A single tryptophan, the only one in the chain, marks the surface of interest on this target, an oxidoreductase from the TACK group of archaea. It sits in a loop between two short helical stretches. The binder is a helical miniprotein of 63 residues.

Target: MAQQIFILRDPLRCSGCRLCEVACSLHHEGTVWPEASRIRVFELYPGVDVPQTCAQCRDYPCIKACGQAALRVDEKTGAVIVDEAKCTGCGDCVRACPGKVMRLHPKTGKAMVCDLCGGEPECVKACQDAGFHALQVVPYESVALKIYSIFPEEVARRLHETLYGGEEVFLG

Starting binder: QRHERMFKALLKSKSLRKKLVKLYKKEGIKDPEELAEAIAKKSKLEFYDKGGKEFLEEIKKEQ

Predicted structure:
């Protein structure tokens, strides 16, 4: 049986090219549509690009927040799956998401989040084919870091400190 | 420059390029550079830079 998986992100290797957003929306929507992409590249500081998608939190705050039982974990992959028939579009799961990656679909208004493409993430394929390797598939149980469930600004701030040693730059 | 980064990356990603060529072949687009430009337009690259800045402002208000 396949292990549950996780999309490891390394912002230090991210070029900011956003092919992951193209691949994700093409797979799920049939067209290039970054607004409907379930992975996002946050370009918060010059030279710091943060690819962010579902952190597969251990406590699943989005599932706990949903009063319609529209969200569940796919046991095979570990992805959070949306049952659109049950989803009312209320946004409670969006407010509960610590990584700001649970969203409402721009057309249907239903909850939208990375589903790991059923075990073969298209965003990882696109990133690796382009030679950047900022995204990788790893076993979910190998992930010990909570950093993936924090705001992209905090990730960017920590990267900024690592790259510049805490020196001031003009960034706000 | 953001168009250039996506374009260069797209030229290297064969699997994604094949899917995009299939999508756009009805439109007669076969030139990789022309295809990349069409994709960049759909990607609304300029708006995402602004969106990132707006996200930062929202986070600052929460802190």

All structures and outcomes here come from computer predictions of the interface, and none has been measured. Substitutions are always in the binder, and each mutant is compared with its parent, the best design up to that point.

Q: The starting binder has no reliable docked position, so its contacts are unknown. Claim: R2->I/A9->D/S43->N is a better predicted binder. Agree or disagree?

A: Disagree; it is predicted to bind worse. It too lacks a reliable position, so contacts offer no explanation.

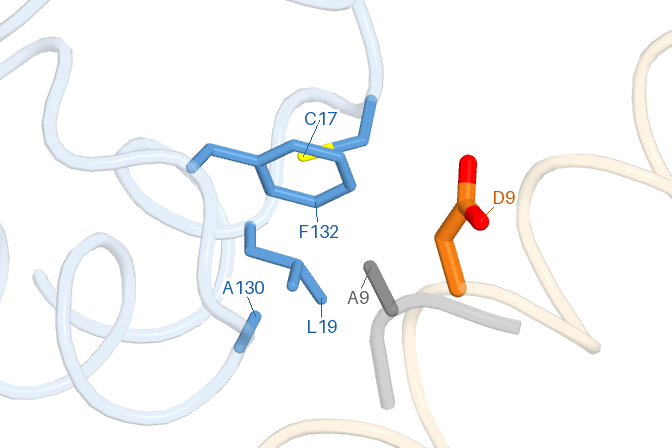
A9->D near target C17, L19, A130 and F132, with the old side chain gray, the new one orange and target residues blue. Throughout, dashed lines are the polar contacts of just the one model drawn; some don't hold up in repeat predictions, and the text doesn't count them.

Q: Assume S15->R is introduced into helix 2 of the same unplaced binder. Is binding predicted to drop?

A: No, it is predicted to rise sharply. R15 forms salt bridges with target E122 and D129 and rests against target K125. A long cation spanning two carboxylates probably anchors the binder. This mutant becomes the parent.

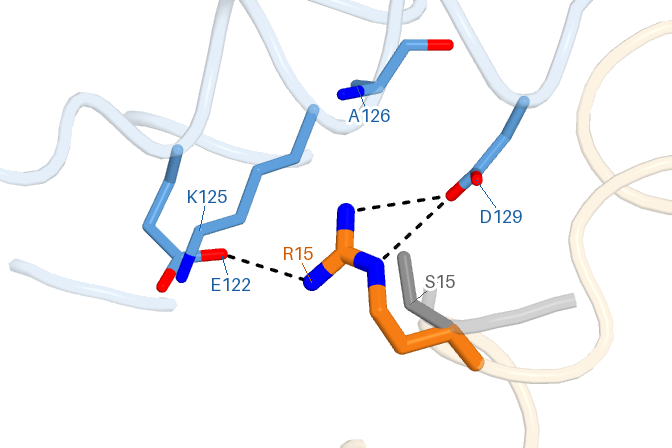
S15->R with target E122, K125, A126 and D129.

Q: Binder S43 grazes target V32, while E27 and K30 make no lasting contact. Does E27->Q/K30->T/S43->F reduce predicted affinity?

A: No, it increases, and all three are kept. F43 lies against target R18, E21, V22, V32 and P34, Q27 brushes target T31, and T30 stays clear. The ring covering nonpolar surface is the likeliest contributor, though it is not tested alone.

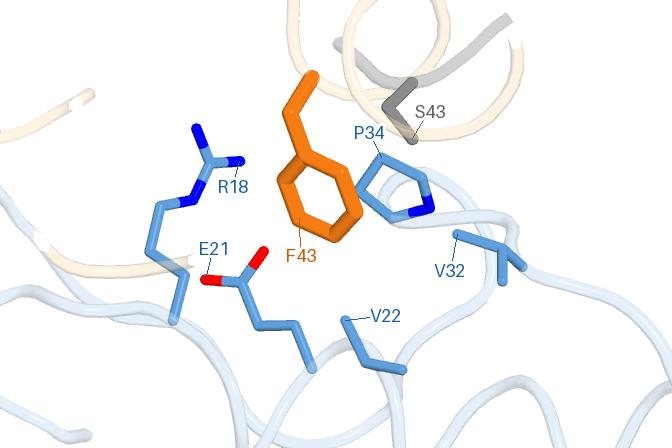
S43->F with target R18, E21, V22, V32 and P34, the old binder superimposed on the new pose.

Q: Binder R15 pairs with target E122 and D129, and Q27 brushes target T31. Is predicted binding better after R15->A/Q27->N, or not?

A: Not. It is far worse. Neither replacement holds a contact, and the binder shifts. Its L16 gains target V22, but S13 loses target D129 and L23 loses target T31. Removing the salt bridges is probably the main cost.

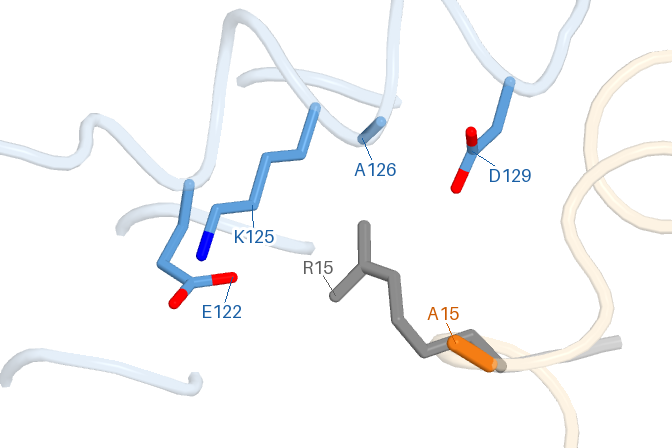
R15->A with target E122, K125, A126 and D129.

Q: Binder K42 touches target V32 and P34, F43 covers the patch around target V22, and G52 makes no contact. True or false: K42->R/F43->S/G52->I weakens predicted binding.

A: True. S43 retains only a backbone hydrogen bond with target R18, and I52 touches nothing. R42 meets target V32 and W33, and salt bridges rearrange elsewhere, but these apparently cannot make up for the missing ring.

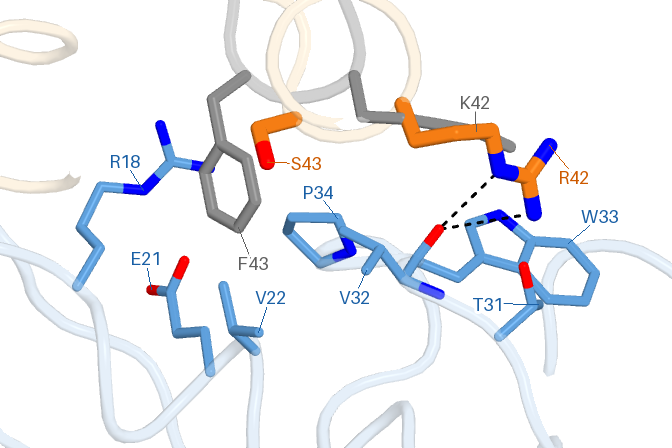
F43->S and K42->R with target R18, E21, V22, T31, V32, W33 and P34.

Q: Binder M6 skims target C17 and V22, L10 rests on target L19, and F43 covers its patch. Would M6->E/L10->T/F43->A bind any differently in the model?

A: Yes, far more weakly, with no dependable pose. Three hydrophobic side chains become charged, polar or small, which plausibly strips away too much nonpolar contact.

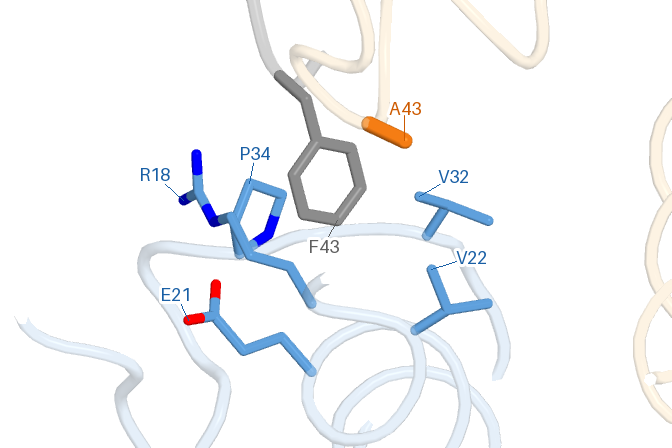
F43->A with target R18, E21, V22, V32 and P34, the mutant laid onto the parent's pose.

Q: Binder R2 contacts target E43, Y45 and D49, L10 touches target L19, and L16 touches target L19 and A23. Claim: R2->S/L10->R/L16->Y improves predicted binding. Agree or disagree?

A: Disagree; it is much worse, and the model cannot place it. A charge and a bulky ring may both fit poorly around target L19, though their effects cannot be separated.

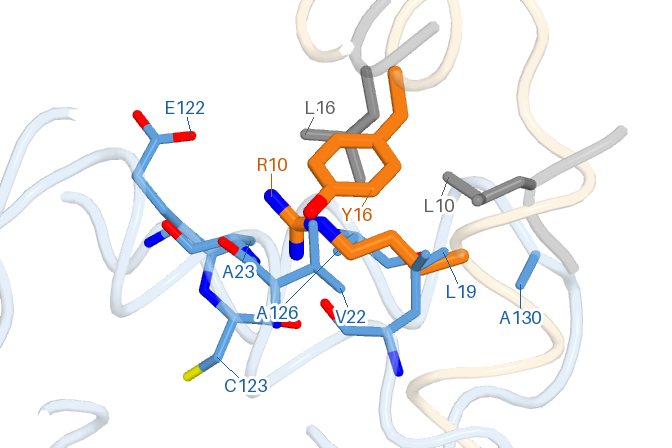
L16->Y and L10->R on the parent's pose, with target L19, V22, A23, E122, C123, A126 and A130.

Q: Binder L23 leans on target T31. Assume L23->A is introduced. Is binding predicted to drop?

A: No, it is predicted to rise, giving a new parent. A23 only grazes target L26 and G30, but neighboring binder Y24 now lies against target T31 and hydrogen-bonds to it and to the V32 backbone. Trimming the leucine seems to let the tyrosine reach this loop, outweighing contacts lost by binder R2 and R5.

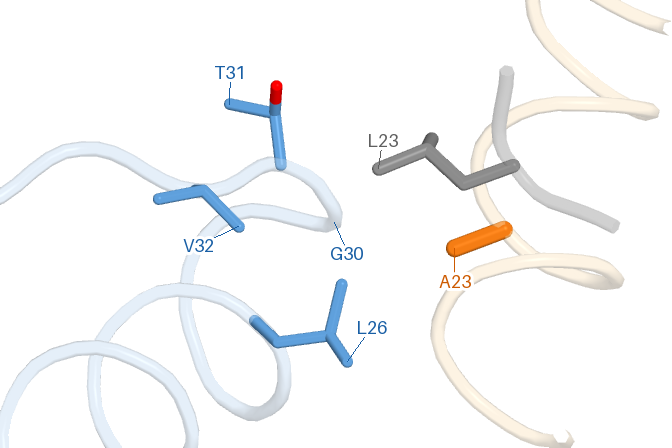
L23->A with target L26, G30, T31 and V32.

Q: Binder L10 and L16 flank target L19, and Y24 grips target T31 and V32. Does L10->A/L16->E/Y24->Q reduce predicted affinity?

A: Yes, greatly, and no trustworthy pose remains. The likely cause is losing hydrophobic contact in two regions while putting an acid against nonpolar surface.

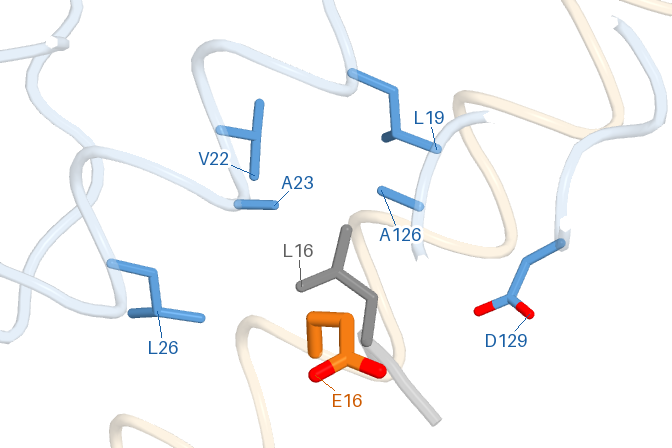
L16->E on the parent's pose, with target L19, V22, A23, L26, A126 and D129.

Q: Binder R5 touches target S15 and C17, M6 touches target C17 and V22, and F43 holds its patch. Is predicted binding better after R5->Y/M6->Y/F43->R, or not?

A: Not. It is far worse. The binder shifts, R43 makes no lasting contact, Y5 meets target R18, and Y6 takes over the patch F43 occupied. Binder Y24 also slips off target V32. Supplying the ring from another helix apparently disturbs the wider fit.

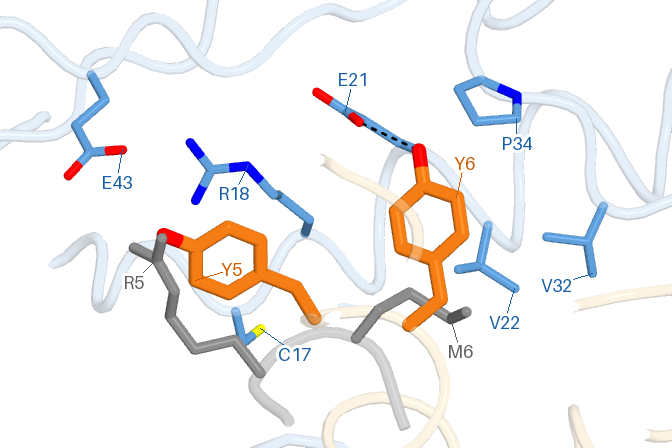
M6->Y and R5->Y with target C17, R18, E21, V22, V32, P34 and E43, the old binder superimposed on the new pose.

Q: Binder K42 rests on target V32. True or false: K42->R alone weakens predicted binding.

A: False; it barely shifts, and the parent stays. R42 adds a hydrogen bond to the target V32 backbone and contact with target W33, but extra contacts need not bring a net gain.

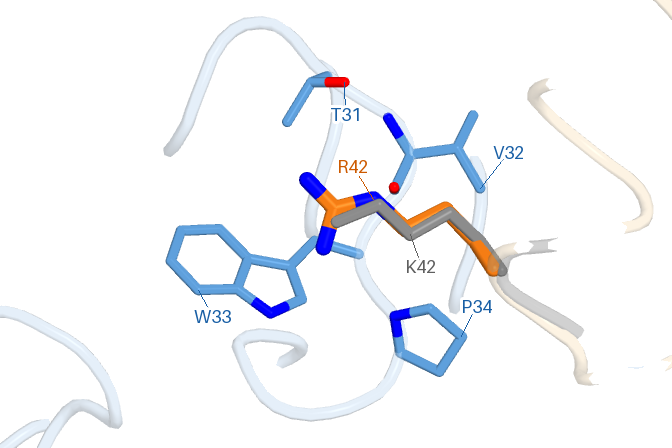
K42->R with target T31, V32, W33 and P34.

Q: Binder L11 and E46 make no lasting contact, and K42 still rests on target V32. Would L11->V/K42->R/E46->N bind any differently in the model?

A: Yes, more strongly, and all three carry forward. R42 makes the same contacts as when it was neutral alone, while V11 and N46 stay off the target. The gain presumably involves those two, in a way the contacts do not reveal.

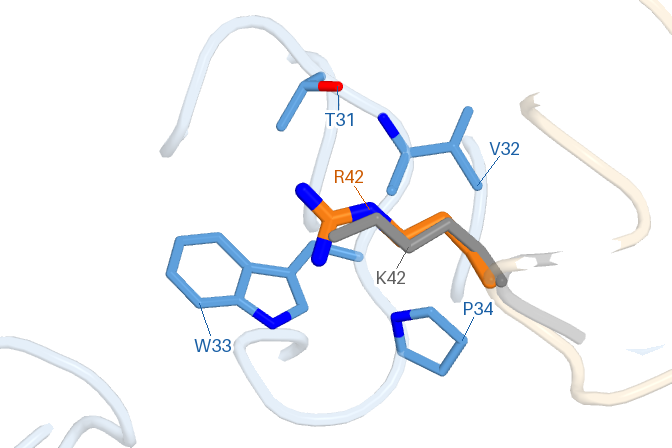
K42->R within the triple mutant, with target T31, V32, W33 and P34.

Q: Binder A9 sits against target C17 and L19, Y24 grips target T31 and V32, and K44 grazes target E35. Claim: A9->L/Y24->I/K44->I is a better predicted binder. Agree or disagree?

A: Disagree; it is far worse and has no settled position. Leucine may crowd the space alanine fits, and isoleucine cannot supply the tyrosine's side-chain hydrogen bonds.

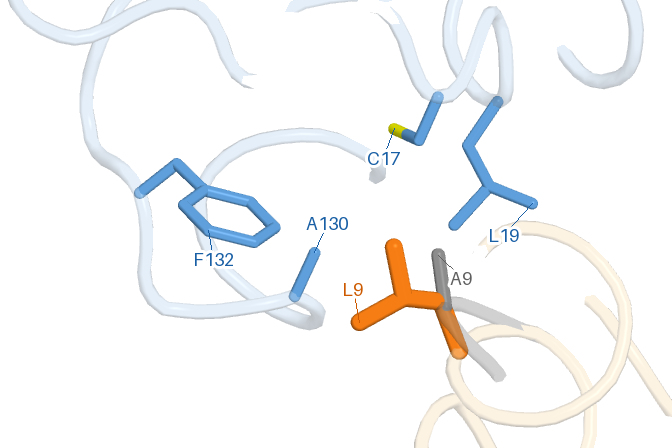
A9->L with target C17, L19, A130 and F132.

Q: Binder R2 forms a salt bridge with target E43 but lies near the positive target R18. Assume R2->V is introduced. Is binding predicted to drop?

A: No, it is predicted to stay level, and R2 is retained. V2 rests against target R18. Losing an attraction and a repulsion together may roughly cancel.

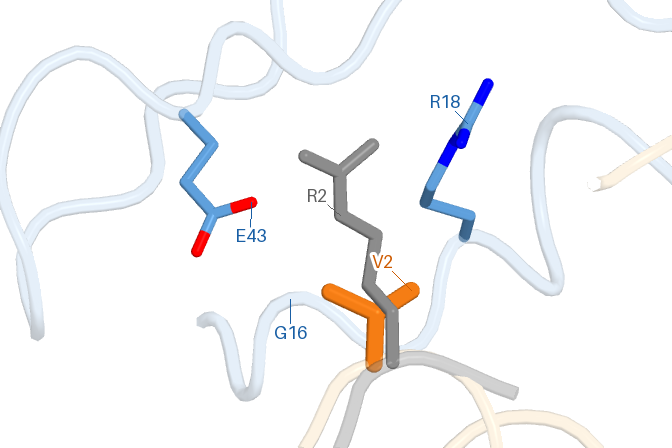
R2->V with target G16, R18 and E43.

Q: Binder L16 nestles against target L19 and A23. Does L16->F reduce predicted affinity?

A: Yes, sharply. F16 touches more of the target, adding V22 and L26, so the contacts alone do not explain the loss. The rigid ring may be too bulky for a space that suits leucine.

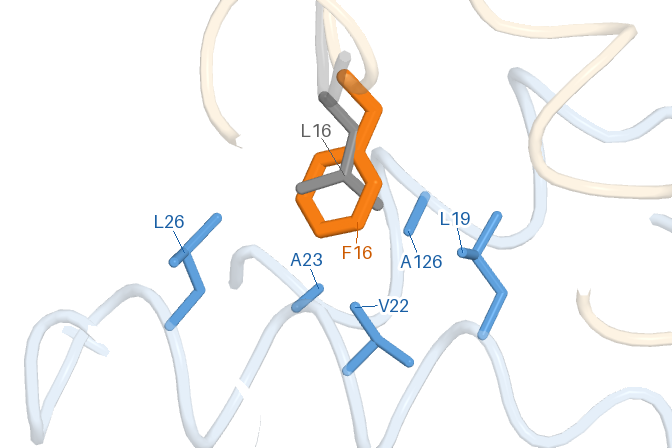
L16->F with target L19, V22, A23, L26 and A126.

Q: Binder A9 meets target C17 and L19, L20 lies on target L26, and K44 grazes target E35. Is predicted binding better after A9->M/L20->R/K44->Y, or not?

A: Not. It is much worse, with no reliable docking. Extra bulk at position 9 and a charge facing a target leucine are both plausible causes.

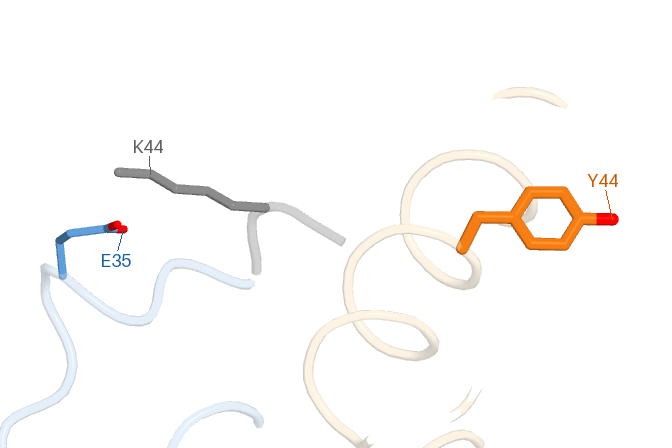
K44->Y with target E35, the mutant laid onto the parent's pose.

Q: Binder R42 hydrogen-bonds to the target V32 backbone and lies along V32 and W33. True or false: R42->F weakens predicted binding.

A: True. F42 touches target V32, W33 and P34, but the backbone bond disappears, as does one between binder Q27 and target T31. Since lysine served as well as arginine, this spot may prefer a flexible, positive side chain to a ring.

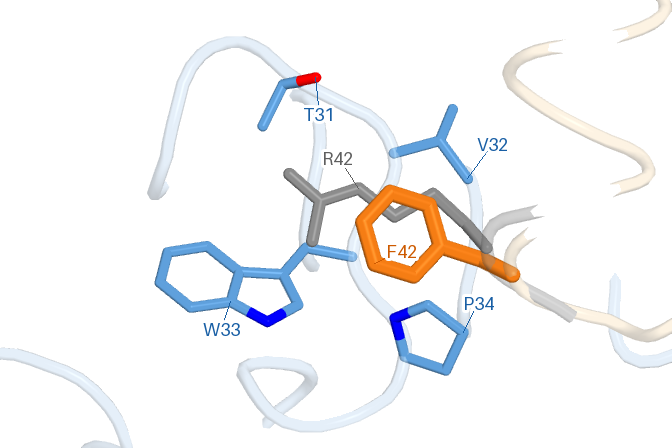
R42->F with target T31, V32, W33 and P34.

Q: Binder R2 pairs with target E43, L10 touches target L19, and A23 skims target L26 and G30. Would R2->K/L10->I/A23->K bind any differently in the model?

A: Yes, far more weakly, and its placement is uncertain. Position 2 tolerated valine, so suspicion falls on restored bulk at 23 or the differently branched side chain at 10.

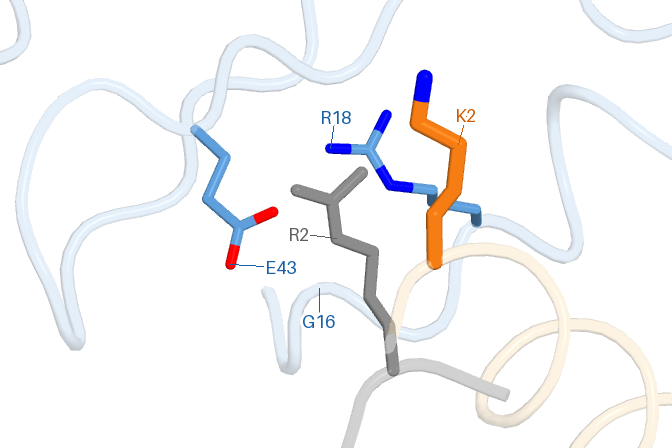
R2->K with target G16, R18 and E43.

Q: Binder K44, in a loop, grazes target E35, and L56 in helix 4 makes no contact. Claim: K44->G/L56->V is a better predicted binder. Agree or disagree?

A: Agree, and both are kept. Neither new residue holds a target contact, so any explanation, such as glycine easing the turn after binder F43, is tentative.

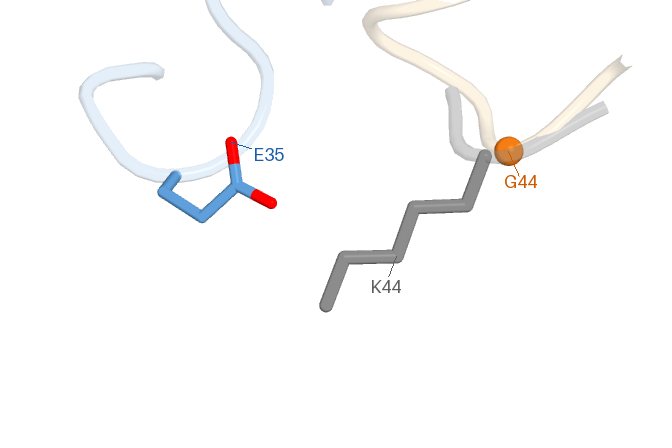
K44->G with target E35.

That last mutant is the best design overall, with a confidently modelled interface and far better predicted binding than the start. It carries L11->V/S15->R/L23->A/E27->Q/K30->T/K42->R/S43->F/K44->G/E46->N/L56->V.

Final binder: QRHERMFKALVKSKRLRKKLVKAYKKQGITDPEELAEAIAKRFGLNFYDKGGKEFVEEIKKEQ

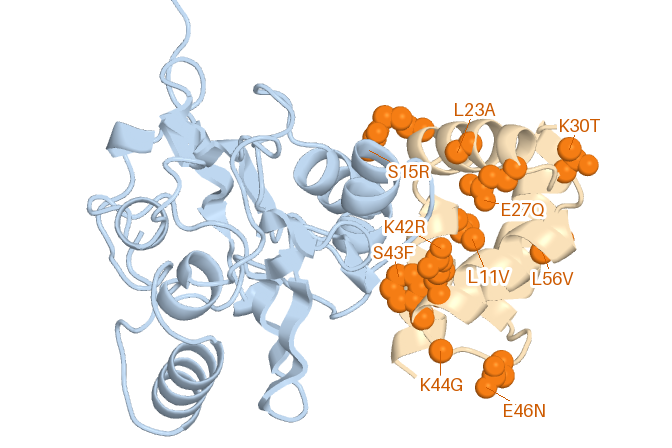
The final complex, with the target pale blue, the binder pale orange and side chains that differ from the start as orange spheres.

The predictions favor an arginine at binder position 15 bridging target E122 and D129, accompanied by binder K19 and S13. They favor compact nonpolar side chains against target L19, A23 and L26, supplied by binder A9, L10, L16 and L20, and an aromatic ring at binder 43 over target V22, V32 and P34. Apart from position 16, the evidence for these nonpolar choices comes from combined substitutions.

At the target's tryptophan loop, they favor tyrosine at binder 24 for hydrogen bonds, a small residue at 23 to give it room, and arginine or lysine at 42. Binder position 2 appears more forgiving. They disfavor rings at 16 or 42 and, less certainly, bulk at 9 or charges facing the target's nonpolar surface, and they give no automatic reward for touching more of the target.